User: What surface does this minibinder cover on the KEOPS complex Pcc1-like subunit from Ignisphaera aggregans?

Target: MSYKDYQVEITLCYENEYEKLLLNIIEKSLKAEAINPINSTRAKIELTKIEKCLKIYEEADSLSHIRAITNSYLYLIYTIQKTIDTINNIKQH

Starting binder: MKKKKDKYEAIMDFILKKMKMSIEVIGKEDIVEFLYELMKMADNYGFKFIETEPDGLGKMNKEELEKYVKEYRKKQ

Computed backbone of the complex, before any changes:
Amino acid sequence: MSYKDYQVEITLCYENEYEKLLLNIIEKSLKAEAINPINSTRAKIELTKIEKCLKIYEEADSLSHIRAITNSYLYLIYTIQKTIDTINNIKQH
Amino acid sequence: MKKKKDKYEAIMDFILKKMKMSIEVIGKEDIVEFLYELMKMADNYGFKFIETEPDGLGKMNKEELEKYVKEYRKKQ
Repeated sequence: MSYKDYQVEITLCYENEYEKLLLNIIEKSLKAEAINPINSTRAKIELTKIEKCLKIYEEADSLSHIRAITNSYLYLIYTIQKTIDTINNIKQH
Repeated sequence: MKKKKDKYEAIMDFILKKMKMSIEVIGKEDIVEFLYELMKMADNYGFKFIETEPDGLGKMNKEELEKYVKEYRKKQ
């Protein structure tokens, strides 16, 4: 597999049970999106779990592609975190 | 693959409320605009920026980086 001109790796690591739950949900959501990538021939996405960390590797042949992919994943992570935070705050009573 | 001077390489660290996130970026010289976009995305999503590697970029705060990119764009 040849390297593309642009590469991004996002690493998320948990240190407690709340973060572990959050990371599991993030991983499952990203796996569903990675199965159906819009531009699979111009971009490659790999998910790897190592110990307490999830690594999201992205590569693309242009700045605009790697930017779009990264923004999509960060937005998804943000959305999941916000949703779980809202649920968790309700449950903390 | 060797991480020498044939590409720009940077690592940006953020805090997502309770979870640490690290983003490693490798690309051509125009990657500086991507680093700025990462800081904008982080601000929009409430991710708190910590630092970058290499030191040159890590010494800029959000406002300085925005100014740097704005001036870079004007010259292009």

Reply: It covers an exposed strand edge and the neighboring helices, pairing its second strand with that edge and laying its first helix alongside. All structures and outcomes here are computed, with no measurements behind them. Each trial modifies the best design so far, called the reference.

User: What does I23D+E24Y+D30V do?

Reply: It ranks far worse, with no reliable binding pose. In the reference, binder I23 rests against target I10 and L74. Burying a charge there is probably costly, though the other substitutions may contribute.

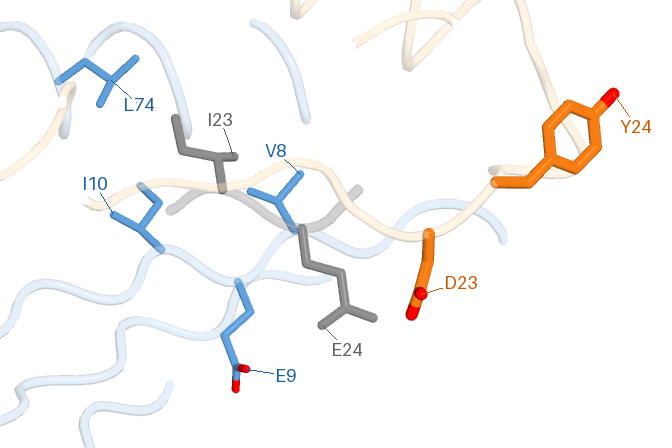
I23D and E24Y overlaid on the reference pose near target I10 and E9, with old side chains gray, new ones orange and target residues blue. Dashes in these pictures mark polar contacts in a single prediction; the text follows the consensus of the predictions, so the two can differ.

User: And M1S+I23Y+F47N?

Reply: Predicted affinity decreases sharply, and placement becomes uncertain. Tyrosine may crowd the space binder I23 fills, while asparagine would poorly replace binder F47 against target L74 and Y78.

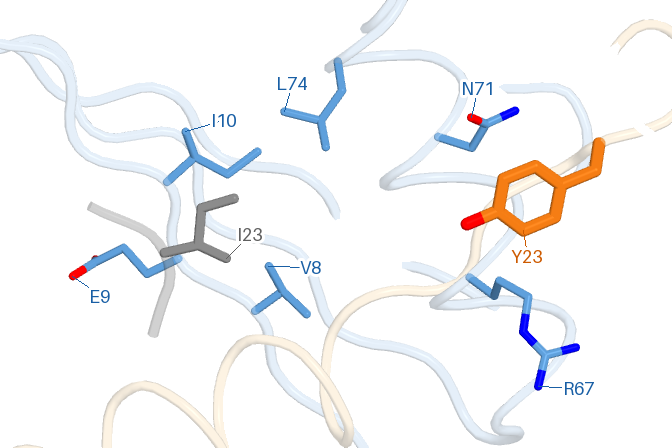
I23Y overlaid on the reference pose near target I10 and L74.

User: What about M21S+V25M+F34L?

Reply: It ranks worse. The binder shifts: S21 loses methionine's packing on target I10, L12 and L74, M25 leaves target V8, and L34 keeps only target L63. New helix contacts with target R67 and T70 apparently cannot compensate.

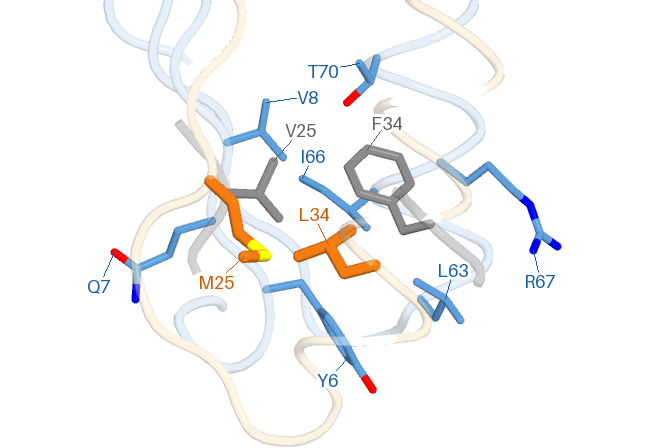
F34L and V25M near target V8, L63 and T70.

User: How does S22D+F47V fare?

Reply: It comes out far behind in the prediction, without a dependable pose. Binder S22 pairs with target T11 through the backbone. Aspartate generally suits strands poorly, and valine shortens binder 47's reach, so either could matter.

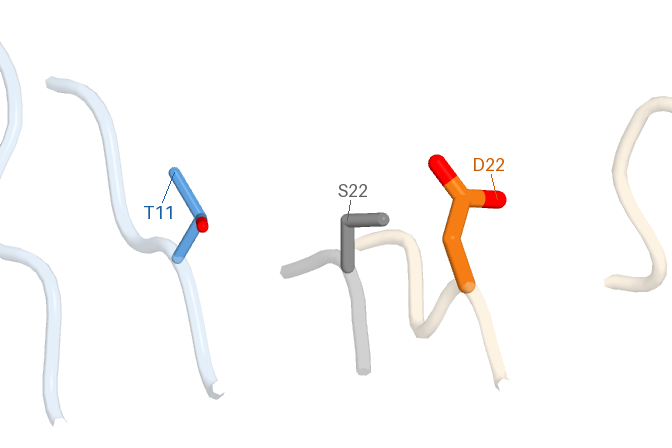
S22D overlaid on the reference pose beside target T11.

User: And L16I+D30T+I31V?

Reply: This ranks far worse and cannot be placed reliably. Binder L16 originally hydrogen-bonds through its backbone to target Q81, while binder D30 and I31 touch target Y6. Both ends of the paired strand may be disturbed.

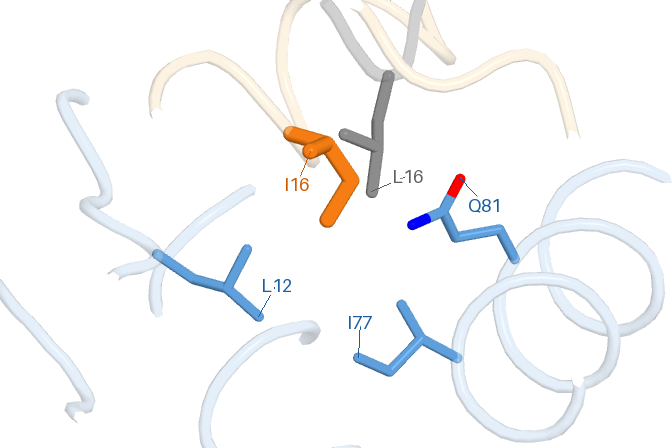
L16I near target L12, I77 and Q81.

User: What happens with K7R+I23P?

Reply: Predicted affinity decreases greatly, leaving no clear pose. Proline lacks a backbone amide hydrogen and may distort the binder strand beside target I10. Any effect of K7R near target K4 and D5 is inseparable.

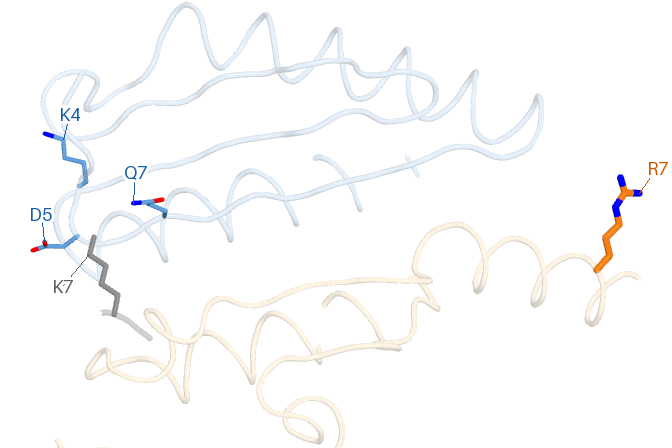
K7R overlaid on the reference pose near target K4 and D5.

User: What about K17Y+I23L+D30W?

Reply: It falls far behind in the prediction, its placement unresolved. Tyrosine cannot keep binder K17's salt bridge to target D85, and tryptophan may crowd target Y6, so the conservative I23L cannot be judged alone.

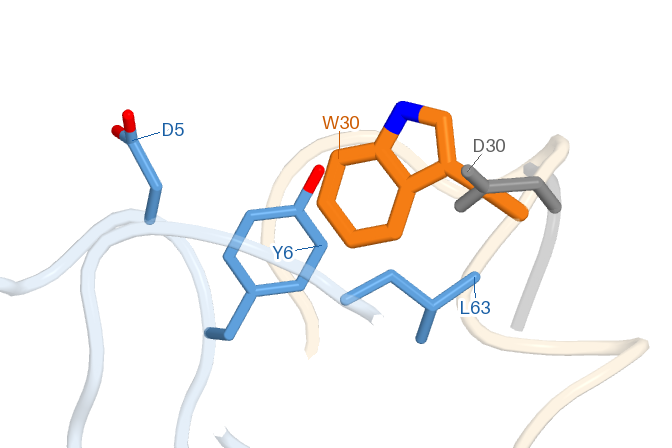
D30W near target D5, Y6 and L63.

User: And D30L+Y45D?

Reply: The pair ranks far worse, with no trustworthy pose. Binder Y45 hydrogen-bonds to target N71 and covers target L74, Y75 and Y78, a largely nonpolar patch that probably suits a short, charged aspartate poorly.

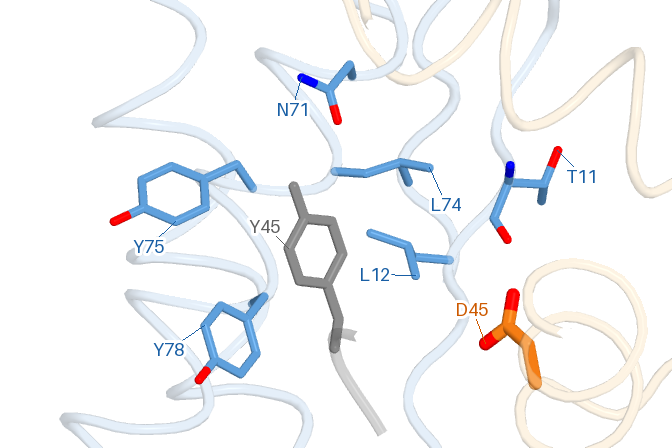
Y45D overlaid on the reference pose near target N71, L74, Y75 and Y78.

User: How does S22H+K28I do?

Reply: Predicted affinity decreases. Binder H22 retains backbone pairing with target T11. Binder I28 reaches target L63 but gives up the salt bridge to target D5, and binder D30 loses target Y6. Those losses may outweigh the added packing.

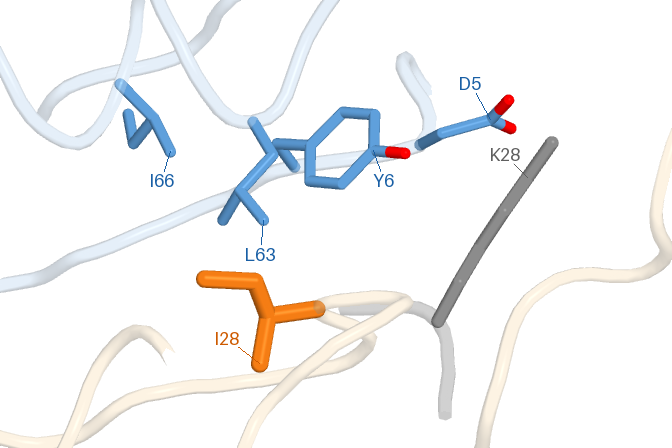
K28I near target D5, Y6 and L63.

User: What about K18Q+D30I+F34N?

Reply: It comes out far behind in the prediction, with uncertain placement. Binder F34 spans target V8, L63, R67 and T70, and small, polar asparagine probably cannot fill that space, though its effect is not isolated.

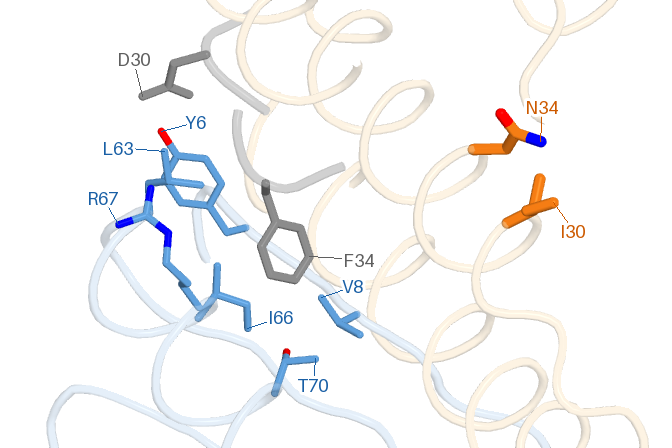
F34N and D30I overlaid on the reference pose near target Y6, L63 and T70.

User: And I23S+D30S+I31F?

Reply: Predicted affinity decreases steeply, and no convincing pose emerges. Serine would remove nonpolar bulk against target I10 and L74, while both loop substitutions alter the binder's neighbors of target Y6. The starting design remains the reference.

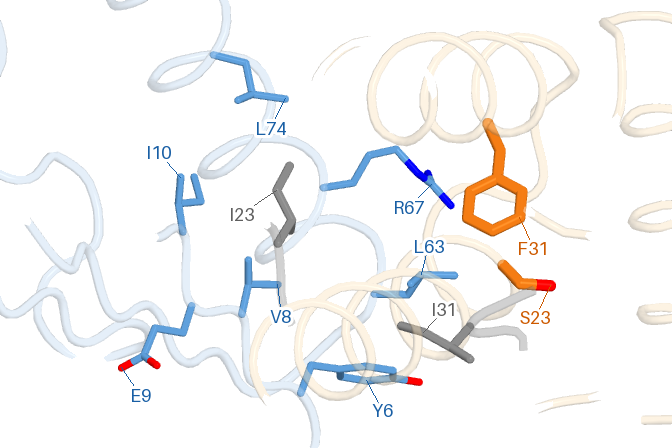
I23S and I31F overlaid on the reference pose near target Y6, I10 and L74.

User: What does K18D+A42L+I50K do?

Reply: It ranks better and becomes the reference. Binder L42 reaches target L74, which alanine did not, and binder K20 gains backbone pairing with target C13. These gains may outweigh lost packing, including binder 18 on target Y18 and binder F47 on target L74. Binder 50 makes no lasting contact either way, and no single substitution can be credited.

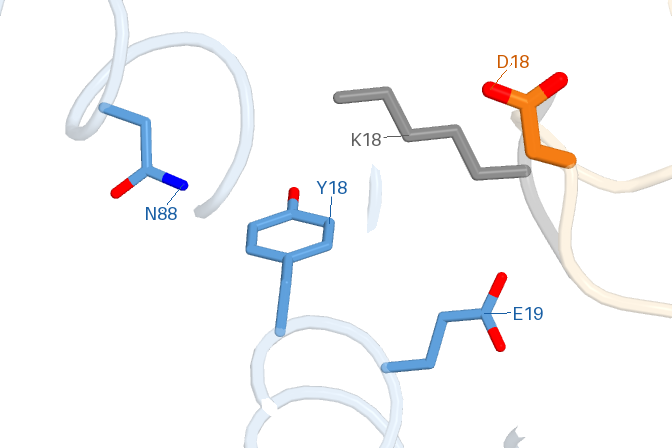
K18D near target Y18, E19 and N88.

User: How about S22T+M41R?

Reply: Predicted affinity increases greatly, and both substitutions carry forward. Binder T22 keeps the backbone bond to target T11, while R41 trades methionine's contact with target L74 for a hydrogen bond to target N71. Threonine's preference for strands and arginine's polar tip could both help.

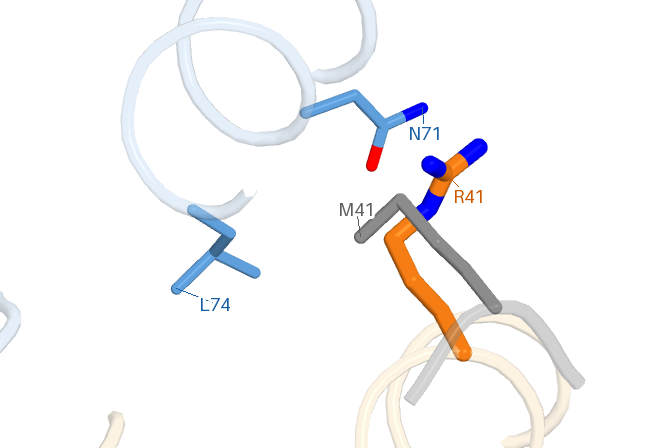
M41R near target N71 and L74.

User: And M19Y+I23N+V25S?

Reply: It ranks far worse than the new reference, lacking a reliable pose. Binder M19, I23 and V25 lie against target L22, I10 and V8 respectively, so the strand's nonpolar face probably becomes too polar.

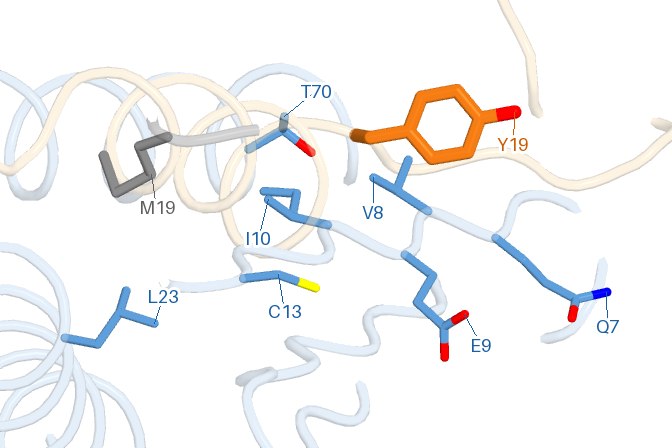
M19Y overlaid on the reference pose, with target I10, C13 and L23.

User: What happens with L16M+F34I?

Reply: A large decrease in predicted affinity follows. Binder M16 adds contact with target Y78, but I34 loses target R67 and T70 while gaining I66. The pose moves, and binder I23 leaves target L74. As with leucine earlier, a branched side chain may not replace the broad ring.

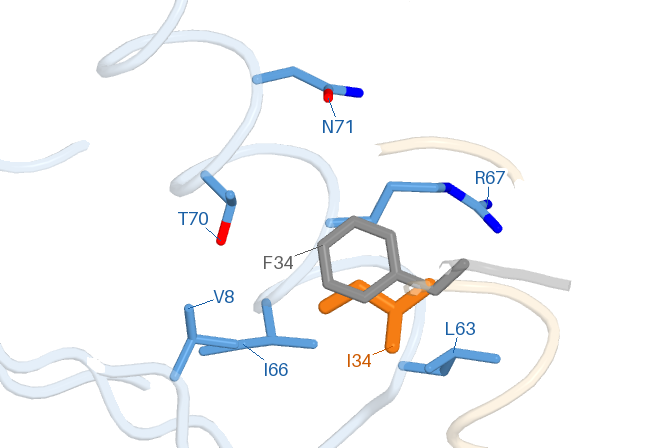
F34I near target L63, I66, R67 and T70.

User: What about T22K+E29P+N44D?

Reply: It lands far behind in the prediction. Binder K22 still pairs with target T11, and binder 29 and 44 have no stable contacts before or after. The pose shifts and binder K20 loses a salt bridge to target E15, but the contacts do not fully explain so large a drop.

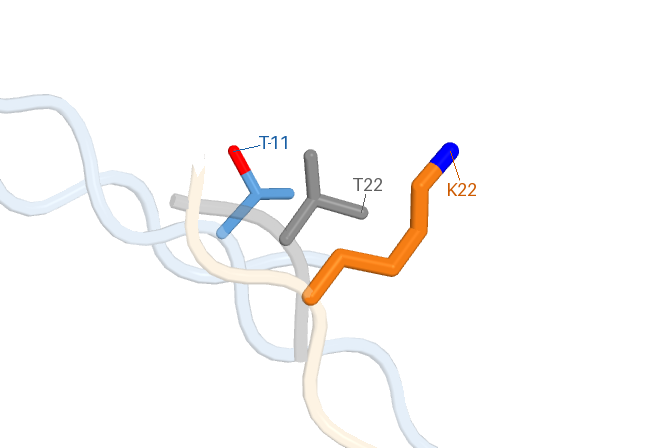
T22K beside target T11.

User: And E24K+V25S?

Reply: This pair ranks far worse, with placement unresolved. Lysine should relieve repulsion between binder E24 and target E9, but serine removes valine's nonpolar surface against target V8, which may mask any benefit.

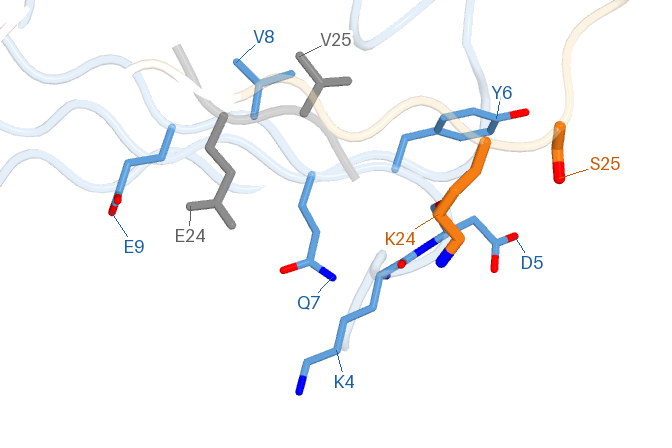
E24K and V25S overlaid on the reference pose near target V8 and E9.

User: How does D13K+P54I+M60L fare?

Reply: It comes out ahead in the prediction and is kept. None of these binder positions steadily touches the target before or after, so contacts offer no explanation. Replacing a strand proline with isoleucine might stabilize the binder's fold.

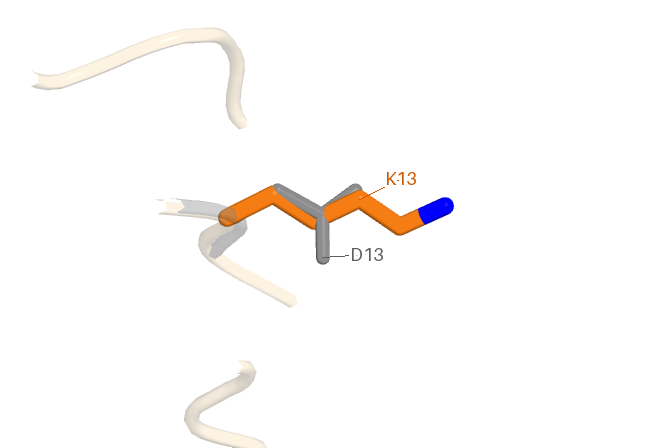
D13K, with no target residue close enough to draw.

User: Which design is best overall?

Reply: The one carrying D13K+K18D+S22T+M41R+A42L+I50K+P54I+M60L, which ranks far better than the start and has a confidently predicted interface.

Final binder: MKKKKDKYEAIMKFILKDMKMTIEVIGKEDIVEFLYELMKRLDNYGFKFKETEIDGLGKLNKEELEKYVKEYRKKQ

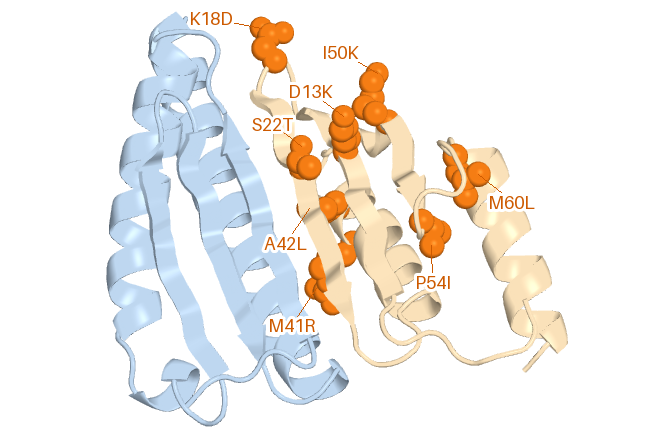
The final complex, with target pale blue, binder pale orange and substituted side chains as orange spheres.

User: What does this target want from a binder?

Reply: The predictions favor a binder strand whose positions 20, 22, 24 and 26 pair with the backbone of target C13, T11, E9 and Q7, with threonine suiting 22. Nonpolar binder M19, M21, I23 and V25 cover target L22, L12, I10, L74 and V8.

On the binder helix, they favor aromatic F34 against target L63, R67 and T70, and L42 and Y45 over the patch around target L74. Polar partners complete the interface: binder R41 with target N71, binder E37 with target R67, and binder K17 with target D85.

They disfavor polar residues or proline at binder 23, serine at 25, losing the rings at 34 or 45, and disturbing the loop beside target Y6. Because the substitutions come in groups, each of these preferences remains an inference.